# Reading the interface between a minibinder and a bacterial regulator

The starting design is a 63-residue minibinder that lays two helices and their connecting loop against its target, a bacterial helix-turn-helix transcriptional regulator.

Starting design: MESKEEIREILFKMFEAFIENFRKRAESGEGKYDDPEYISIFREFVKGLYDFYEELEEEEEEQ

Target: MNKAAIKTASKSTEMNEIRHMQRFLTRSFPAARITVDQPLAKRGVWSLDLFLPDYHLAVAWQKGKGFGIVSNATHGYGEGADEVYETLENALPRIVELVASRRPTVPPEAVRLKELREQRGLSQEEIARRLGSKQASISRAEARSDFLLSTLKKYAEALGATLVVKVVFPDCEMELKLEEAK

The predicted pose of the binder on its target:
């Protein structure tokens, strides 16, 4: 292991991810008012808020949990984020896209596989390449009304996502634990 | 050639123009704003700008 390479990488990442985001967004949108609220607890949730006329975007960040994003929300406080990204690399381009277009986040809803792929800006050909499959196979999969969970998990991973399965009752919801496939 | 600060200013002037074109396409509803290919290109551009900006900041901090 190269100590010099580790030291350089460590030096370049000492500022936390939401402060990096704050710096870039402040430069990118000079007309916006941006605030960052540090949590009282060292491992608590950081908040970044971006304000423009008739537009507001909020980011919640916690080390090890990633970025939760909501803009111009109409749902109540405590409903959580509309969109979640694990890394700055994925969160920041989406945030810039939302702010630049003044569009709201997309709340989590029941969606088809095609819509998930399109939201990530990926073609059927690209998913096929990632899965070692043909475009025609992807097109047929997106048209199906039922799936093996292993197929859904592989598709989600090809999107850069993680499959989470929830069972919803009238009075609660539960996350179903998935076995490791294969 | 130009100083690091001049390079940053040029970069963000170009970025402002790119942002404004993207905004106009989103507002018009005509272009390919919701086309996955165009969105992917936009996001890759932002990612590249972020990486370049952070590289400039790291070099300045090391001086």
């Amino acid at each position: 292991m190269n100590k010099a390479a580790i030291k350089t990488a460590s030096k370049s990442t000492e500022m936390n991810e939401i402060r990096h985001m704050q710096r870039f967004l402040t430069r990118s949108f000079p007309a916006a008012r941006i605030t960052v609220d540090q949590p009282l607890a060292k491992r608590g949730v950081w908040s970044l808020d971006l304000f423009l006329p008739d537009y507001h975007l909020a980011v919640a960040w916690q080390k090890g949990k990633g970025f939760g994003i909501v803009s111009n929300a109409t749902h109540g406080y405590g409903e959580g984020a509309d969109e979640v990204y694990e890394t700055l690399e994925n969160a920041l381009p989406r945030i810039v896209e939302l702010v630049a277009s003044r569009r709201p986040t997309v709340p989590p809803e029941a969606v088809r596989l095609k819509e998930l792929r399109e939201q990530r800006g990926l073609s059927q050909e690209e998913i096929a390449r990632r899965l070692g499959s043909k475009q025609a196979s992807i097109s047929r999969a997106e048209a199906r009304s039922d799936f093996l969970l292993s197929t859904l998990k592989k598709y989600a991973e090809a999107l850069g996502a993680t499959l989470v399965v929830k069972v919803v009752f009238p009075d609660c919801e539960m996350e179903l634990k998935l076995e490791e496939a294969k | 050639m130009e100083s690091k600060e001049e390079i940053r200013e040029i970069l963000f002037k170009m970025f402002e123009a790119f942002i404004e074109n993207f905004r106009k396409r989103a507002e018009s509803g005509e272009g390919k704003y919701d086309d996955p290919e165009y969105i992917s290109i936009f996001r890759e551009f932002v990612k590249g700008l972020y990486d370049f900006y952070e590289e400039l900041e790291e070099e300045e901090e090391e001086q």

The binder's aromatic and aliphatic side chains cover two helical stretches of the target, one around target Phe24 and the other around target Val96. Along the rim, binder glutamates pair with target Arg23 and Arg27. Residues belong to the binder unless marked as the target's.

All structures and binding outcomes here come from computation, not measurement. Each variant is made from the working design, the best so far, and compared with it.

## Variant 1

Problem: What happens on changing glutamate 9 to tyrosine and alanine 26 to aspartate?

Solution: Predicted binding is about the same, so the starting design stays. Position 9 gives up its salt bridge to target Arg27, while Asp26 forms one with target Arg103. The two may offset each other, although Tyr33 also loses its hydrogen bond to target Ser101.

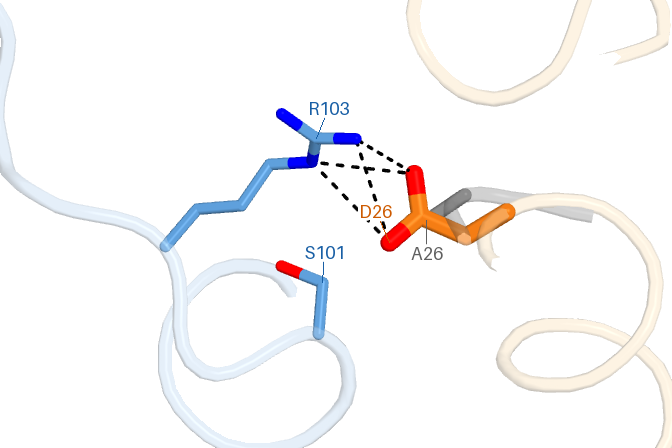
Alanine 26 to aspartate, with the old side chain gray, the new one orange, and target Ser101 and Arg103 blue. The close-ups each come from a single predicted structure, whose polar contacts are dashed; the text counts only contacts that most of the models share.

## Variant 2

Problem: How does alanine 26 to threonine fare?

Solution: It is predicted to be tolerated, but brings no gain and is not kept. Alanine rests against target Ser101 and makes a backbone hydrogen bond with target Arg103. The branched threonine only grazes them, which suggests that these contacts contribute little.

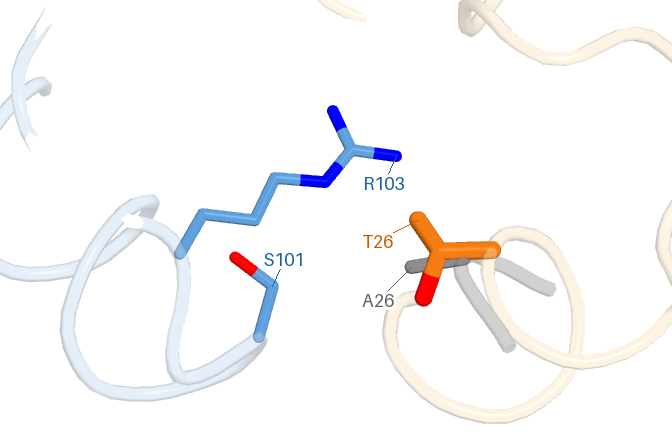
Alanine 26 to threonine, beside target Ser101 and Arg103.

## Variant 3

Problem: What does a charge reversal, glutamate 54 to arginine, do?

Solution: Predicted affinity rises, and this becomes the working design. The glutamate, on the second helix, hydrogen-bonds to target His20 and pairs with target Arg23. Arginine loses that salt bridge but keeps the hydrogen bond and lays its long side chain against the histidine, which may explain the gain. Elsewhere, Glu5 replaces Glu9 as the partner of target Arg27, Arg8 settles against that same residue, and Glu61 parts from target Arg23.

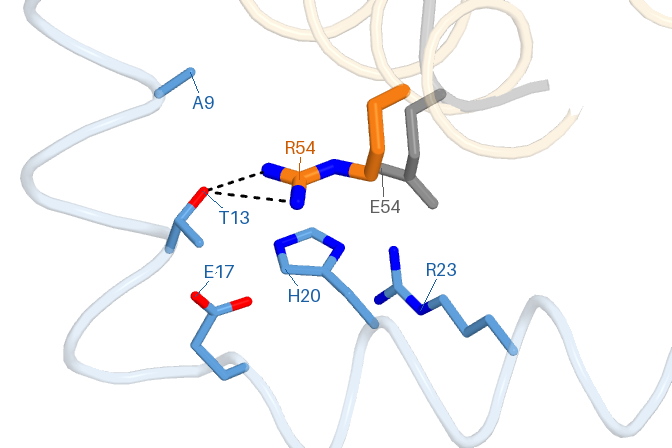
Glutamate 54 to arginine, with target Ala9, Thr13, Glu17, His20 and Arg23.

## Variant 4

Problem: What follows from tyrosine 33 to asparagine with arginine 54 to isoleucine?

Solution: Computed binding goes down. Ile54 still touches target His20 but cannot hydrogen-bond to it, and in the loop the shorter Asn33 hardly reaches target Arg103, where the tyrosine rests. Either loss could be responsible.

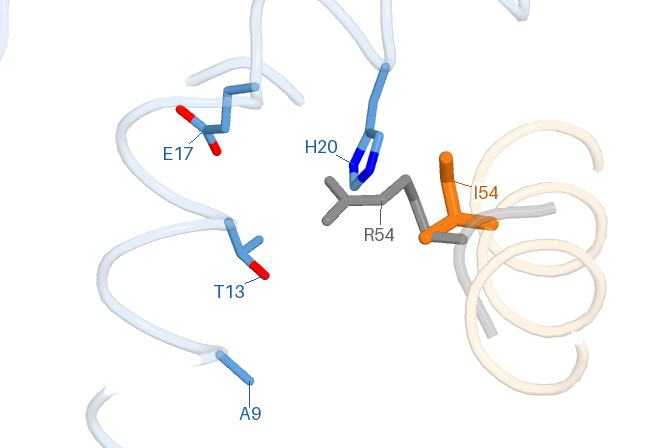
Arginine 54 to isoleucine, with target Ala9, Thr13, Glu17 and His20.

## Variant 5

Problem: What about arginine 8 to tryptophan with tyrosine 50 to phenylalanine?

Solution: The predicted loss is large. Phe50 keeps the tyrosine's contacts with target Phe24, Leu88 and Leu92. Trp8 lies against target Arg27 and reaches target Phe24, while Phe12 and Phe15 lose their hold on that ring. The bulky tryptophan may displace them, but the missing hydroxyl at position 50 cannot be ruled out.

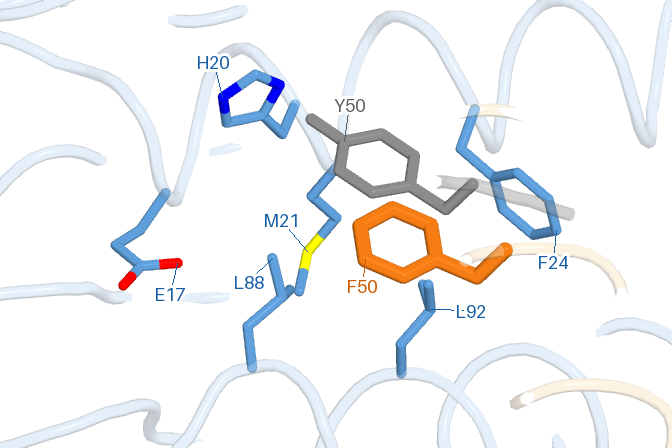
Tyrosine 50 to phenylalanine, among target Glu17, His20, Met21, Phe24, Leu88 and Leu92.

## Variant 6

Problem: How does the complex respond to arginine 8 to aspartate?

Solution: Predicted binding is weaker, even though a close approach of like charges becomes a salt bridge with target Arg27. The long arginine's packing may be worth more than the charge pair. Asp51 also ends up near target Glu89, a possible repulsion.

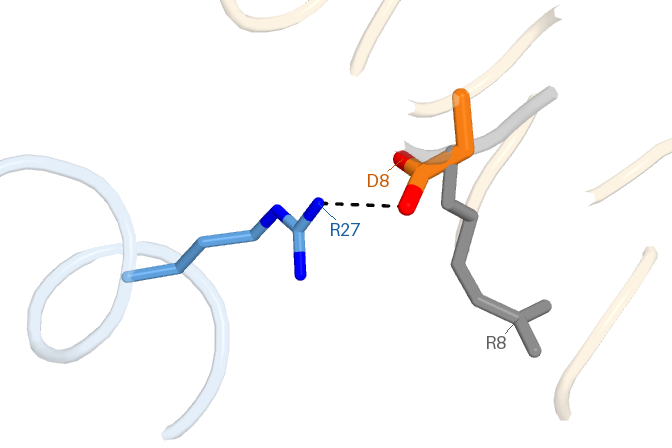
Arginine 8 to aspartate near target Arg27, with the old binder overlaid on the new pose.

## Variant 7

Problem: What comes of changing phenylalanine 15 to aspartate?

Solution: The change is predicted to be damaging. The ring, on the first helix, covers target Phe24 and Ser28, whereas aspartate offers only a hydrogen bond to the serine. That probably cannot repay the lost nonpolar contact. Glu5 and Arg8 also let go of target Arg27.

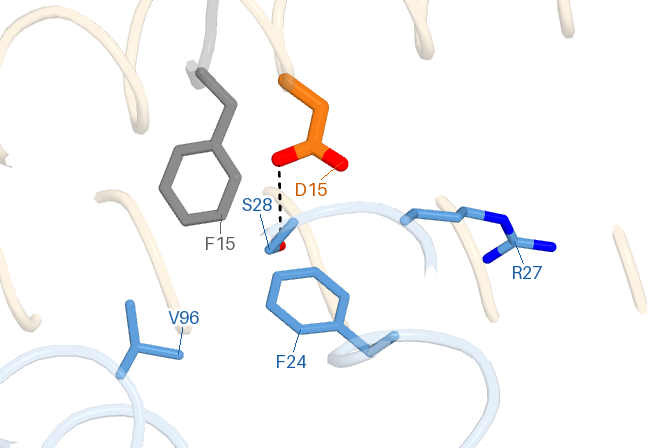
Phenylalanine 15 to aspartate, with target Phe24, Arg27, Ser28 and Val96.

## Variant 8

Problem: Where do isoleucine 39 to serine and phenylalanine 42 to glutamate lead?

Solution: Predicted affinity falls sharply. Both original side chains lean on target Glu97, and Phe42 also covers target Val96. Neither replacement keeps a lasting contact. Lost packing and a new negative charge near target Glu97 are plausible causes, though the two changes cannot be separated.

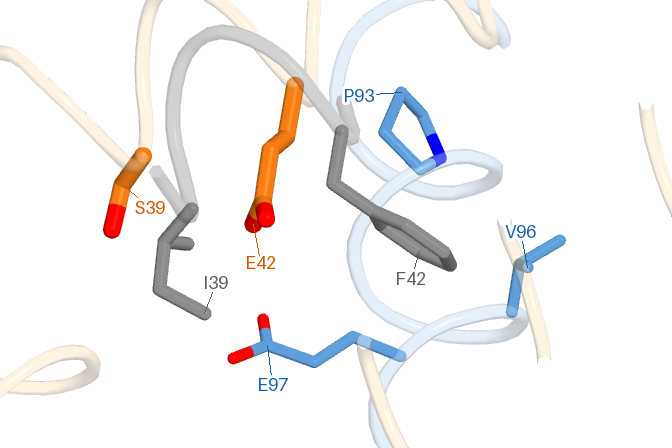
Phenylalanine 42 to glutamate and isoleucine 39 to serine, with target Pro93, Val96 and Glu97.

## Variant 9

Problem: What results from arginine 23 to tyrosine with glutamate 62 to arginine?

Solution: The result is a predicted loss. Tyr23 removes a positive charge near target Arg102 and spreads over target Glu97, Ala100 and Ser101, but Phe22 and Ile39 each lose contact with part of that patch. Position 62 makes no stable contact in either form.

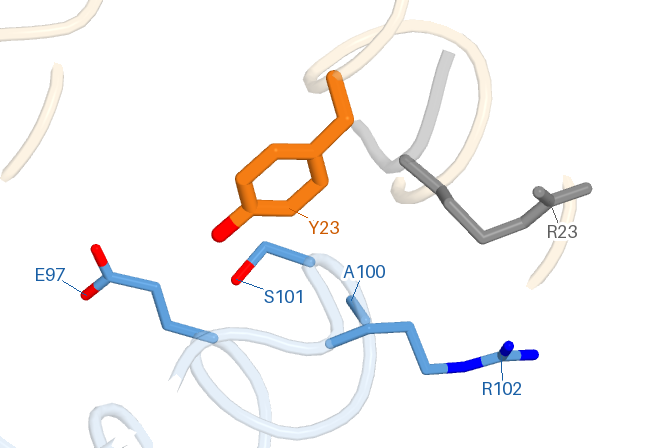
Arginine 23 to tyrosine, with target Glu97, Ala100, Ser101 and Arg102.

## Variant 10

Problem: How does phenylalanine 12 to methionine turn out?

Solution: Computed binding goes down. The ring spans target Phe24, Arg27 and Ser28, while methionine holds only the arginine. Being hydrophobic seems insufficient here, and the ring's broad, flat shape probably matters.

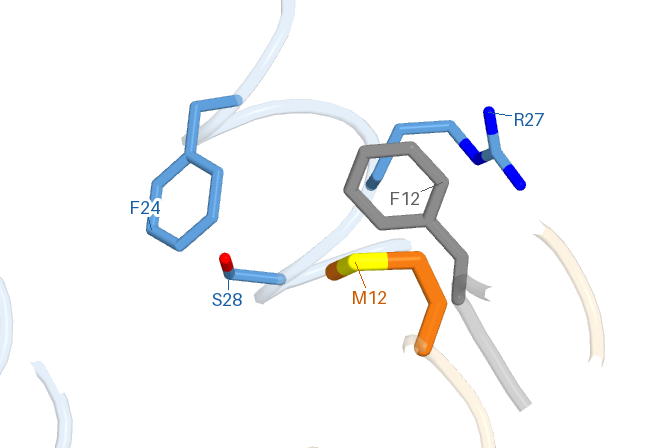
Phenylalanine 12 to methionine, beside target Phe24, Arg27 and Ser28.

## Variant 11

Problem: What does arginine 23 to tyrosine do alone?

Solution: Predicted binding is again weaker, so the loss does not require the change at position 62. Tyr23 keeps target Ala100 and adds target Ser101, but Phe22 and Ala26 lose that serine. In both variants, the new ring appears to gain contact at its neighbours' expense.

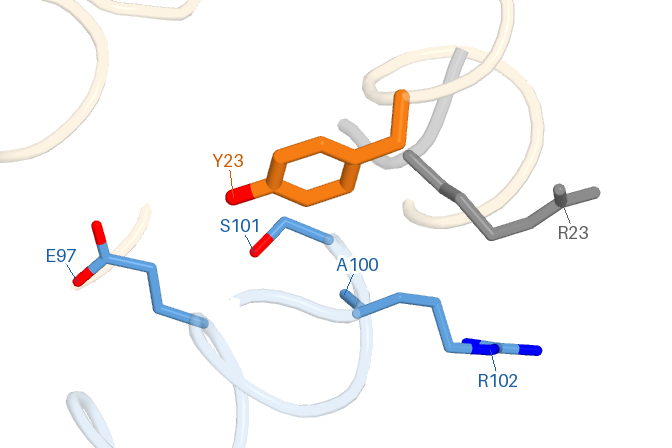
Arginine 23 to tyrosine, near target Glu97, Ala100, Ser101 and Arg102.

## Variant 12

Problem: What is the effect of tyrosine 33 to proline with arginine 43 to lysine?

Solution: Predicted affinity holds about level, and the working design stays. Lysine preserves the contact with target Pro93 and the salt bridge to target Glu97, without the close approach to target Arg94. Pro33 gives up target Arg103, so that loop contact is perhaps minor, or the lysine compensates.

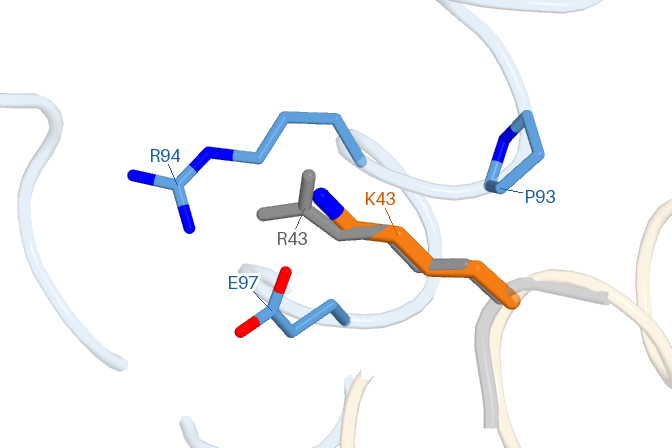
Arginine 43 to lysine, with target Pro93, Arg94 and Glu97.

## Variant 13

Problem: What should we expect from leucine 49 to aspartate?

Solution: Predicted affinity falls. Leucine only brushes target Phe24, whereas aspartate hydrogen-bonds to target His20, and the binder shifts on the target, rearranging the contacts around target Arg27. Even a lightly engaged position may be a poor home for charge when it borders a nonpolar patch.

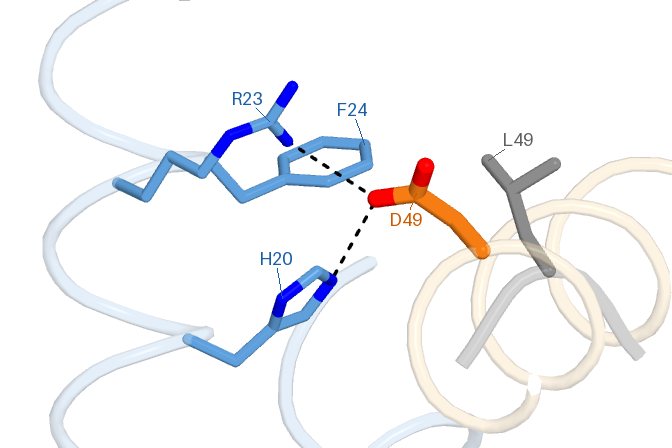
Leucine 49 to aspartate near target His20, Arg23 and Phe24, with the old binder overlaid on the new pose.

## Variant 14

Problem: How does arginine 8 to histidine compare?

Solution: It is predicted to be damaging. Histidine scarcely meets target Arg27, and Glu5 loses its salt bridge there. As with aspartate, a shorter side chain seems unable to replace the arginine's packing.

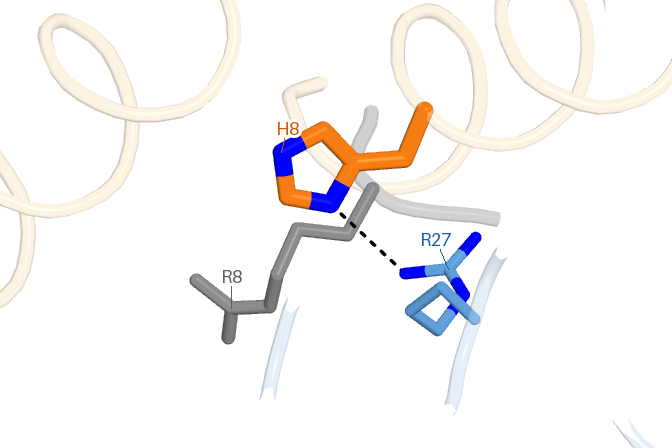
Arginine 8 to histidine, beside target Arg27.

## Variant 15

Problem: What happens with phenylalanine 22 to asparagine?

Solution: Predicted binding is much weaker. The ring lies across target Glu97, Ala100 and Ser101, which the small polar amide only skims, and Ile39 also slips off target Glu97. This single change points to Phe22 as an anchor.

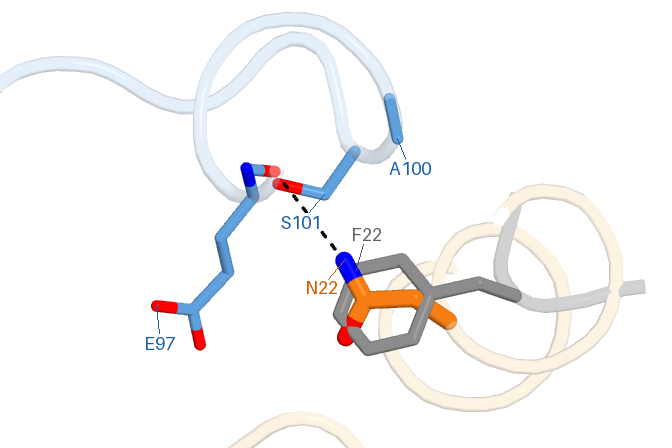
Phenylalanine 22 to asparagine, with target Glu97, Ala100 and Ser101.

## Variant 16

Problem: What follows from valine 46 to threonine?

Solution: Computed binding goes up, and Thr46 joins Arg54 in the working design. Threonine has nearly the shape of valine, keeps its contacts with target Pro93 and Val96, and also meets target Phe24, although Ile39 leaves target Glu97. A better fit between the two target helices may be the reason; the contacts show no specific role for the hydroxyl.

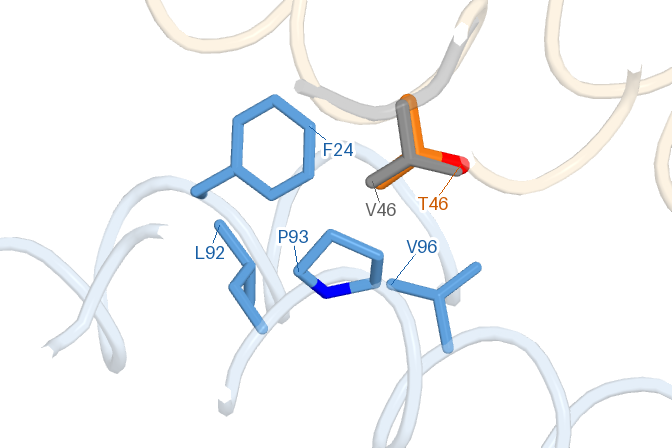
Valine 46 to threonine, among target Phe24, Leu92, Pro93 and Val96.

## Variant 17

Problem: What about glutamate 16 to arginine with tyrosine 53 to leucine?

Solution: The pair is predicted to be advantageous, and both are carried forward. Where Glu16 has no regular partner, Arg16 hydrogen-bonds to the backbone of target Arg27 and lies along target Ser28 and Pro30. Leu53 keeps target Phe24 but gives up the tyrosine's contact with target Arg27. The arginine's reach is an appealing explanation, but neither change is tested alone.

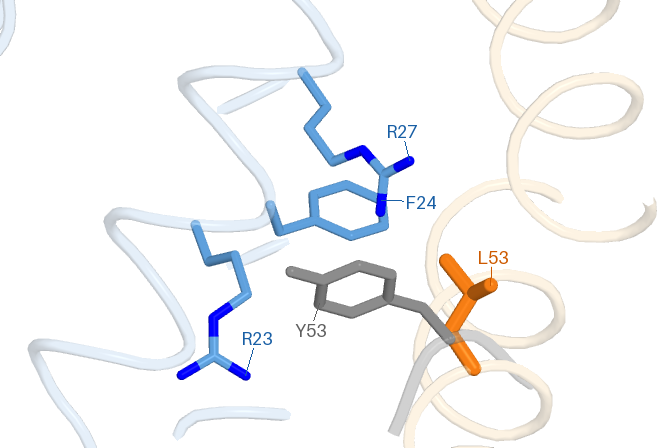
Tyrosine 53 to leucine, with target Arg23, Phe24 and Arg27.

## Variant 18

Problem: How does alanine 26 to threonine fare in this working design?

Solution: Predicted binding is essentially unchanged, and alanine stays. Both side chains rest on target Ser101, so the added methyl and hydroxyl appear to find nothing useful.

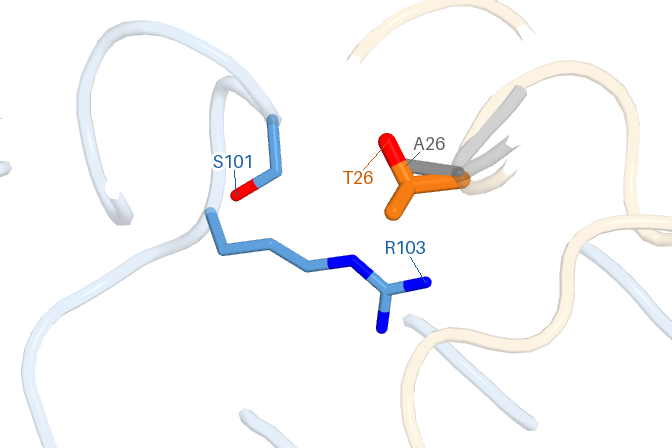
Alanine 26 to threonine near target Ser101 and Arg103, with the old binder overlaid on the new pose.

## The best design

Variant 17 gives the best design: MESKEEIREILFKMFRAFIENFRKRAESGEGKYDDPEYISIFREFTKGLYDFLRELEEEEEEQ

It carries glutamate 16 to arginine, valine 46 to threonine, tyrosine 53 to leucine and glutamate 54 to arginine. Its predicted binding is much stronger than the starting design's, and its interface is modelled with confidence.

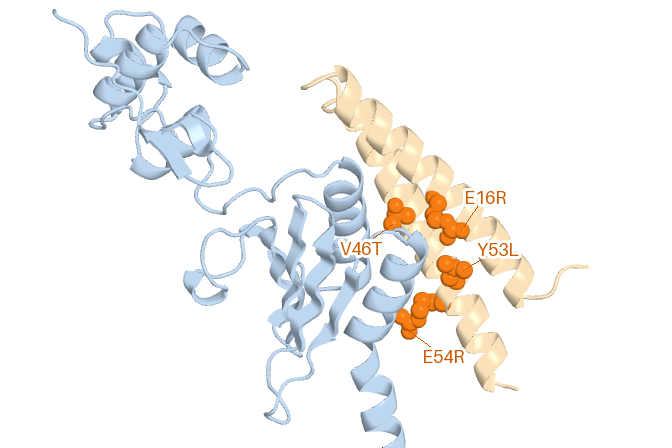
The final complex, with the target pale blue, the binder pale orange and the side chains that differ from the start as orange spheres.

## What this target wants

The predictions favor broad nonpolar cover of two patches. Phe12, Phe15, Leu49, Tyr50 and Leu53 surround target Phe24, while Ile19, Phe22, Ile39 and Phe42 cover the stretch from target Val96 to Ser101. Single changes support rings at positions 12, 15 and especially 22, and a small, branched threonine at 46 between the patches.

At the rim, they favor long side chains that pack as well as carry charge: Arg54 at target His20, Arg23 at target Ala100, Arg8 near target Arg27 and, in company with Leu53, Arg16 by target Pro30. Either arginine or lysine at 43 can pair with target Glu97, and position 26 accepts alanine or threonine.

The predictions argue against putting acidic or small polar residues in place of the interface phenylalanines, placing aspartate at 49, or adding rings that may crowd established contacts. They also discourage judging by charge alone, since replacing Arg8 or Arg23 removes an apparent repulsion yet lowers computed binding.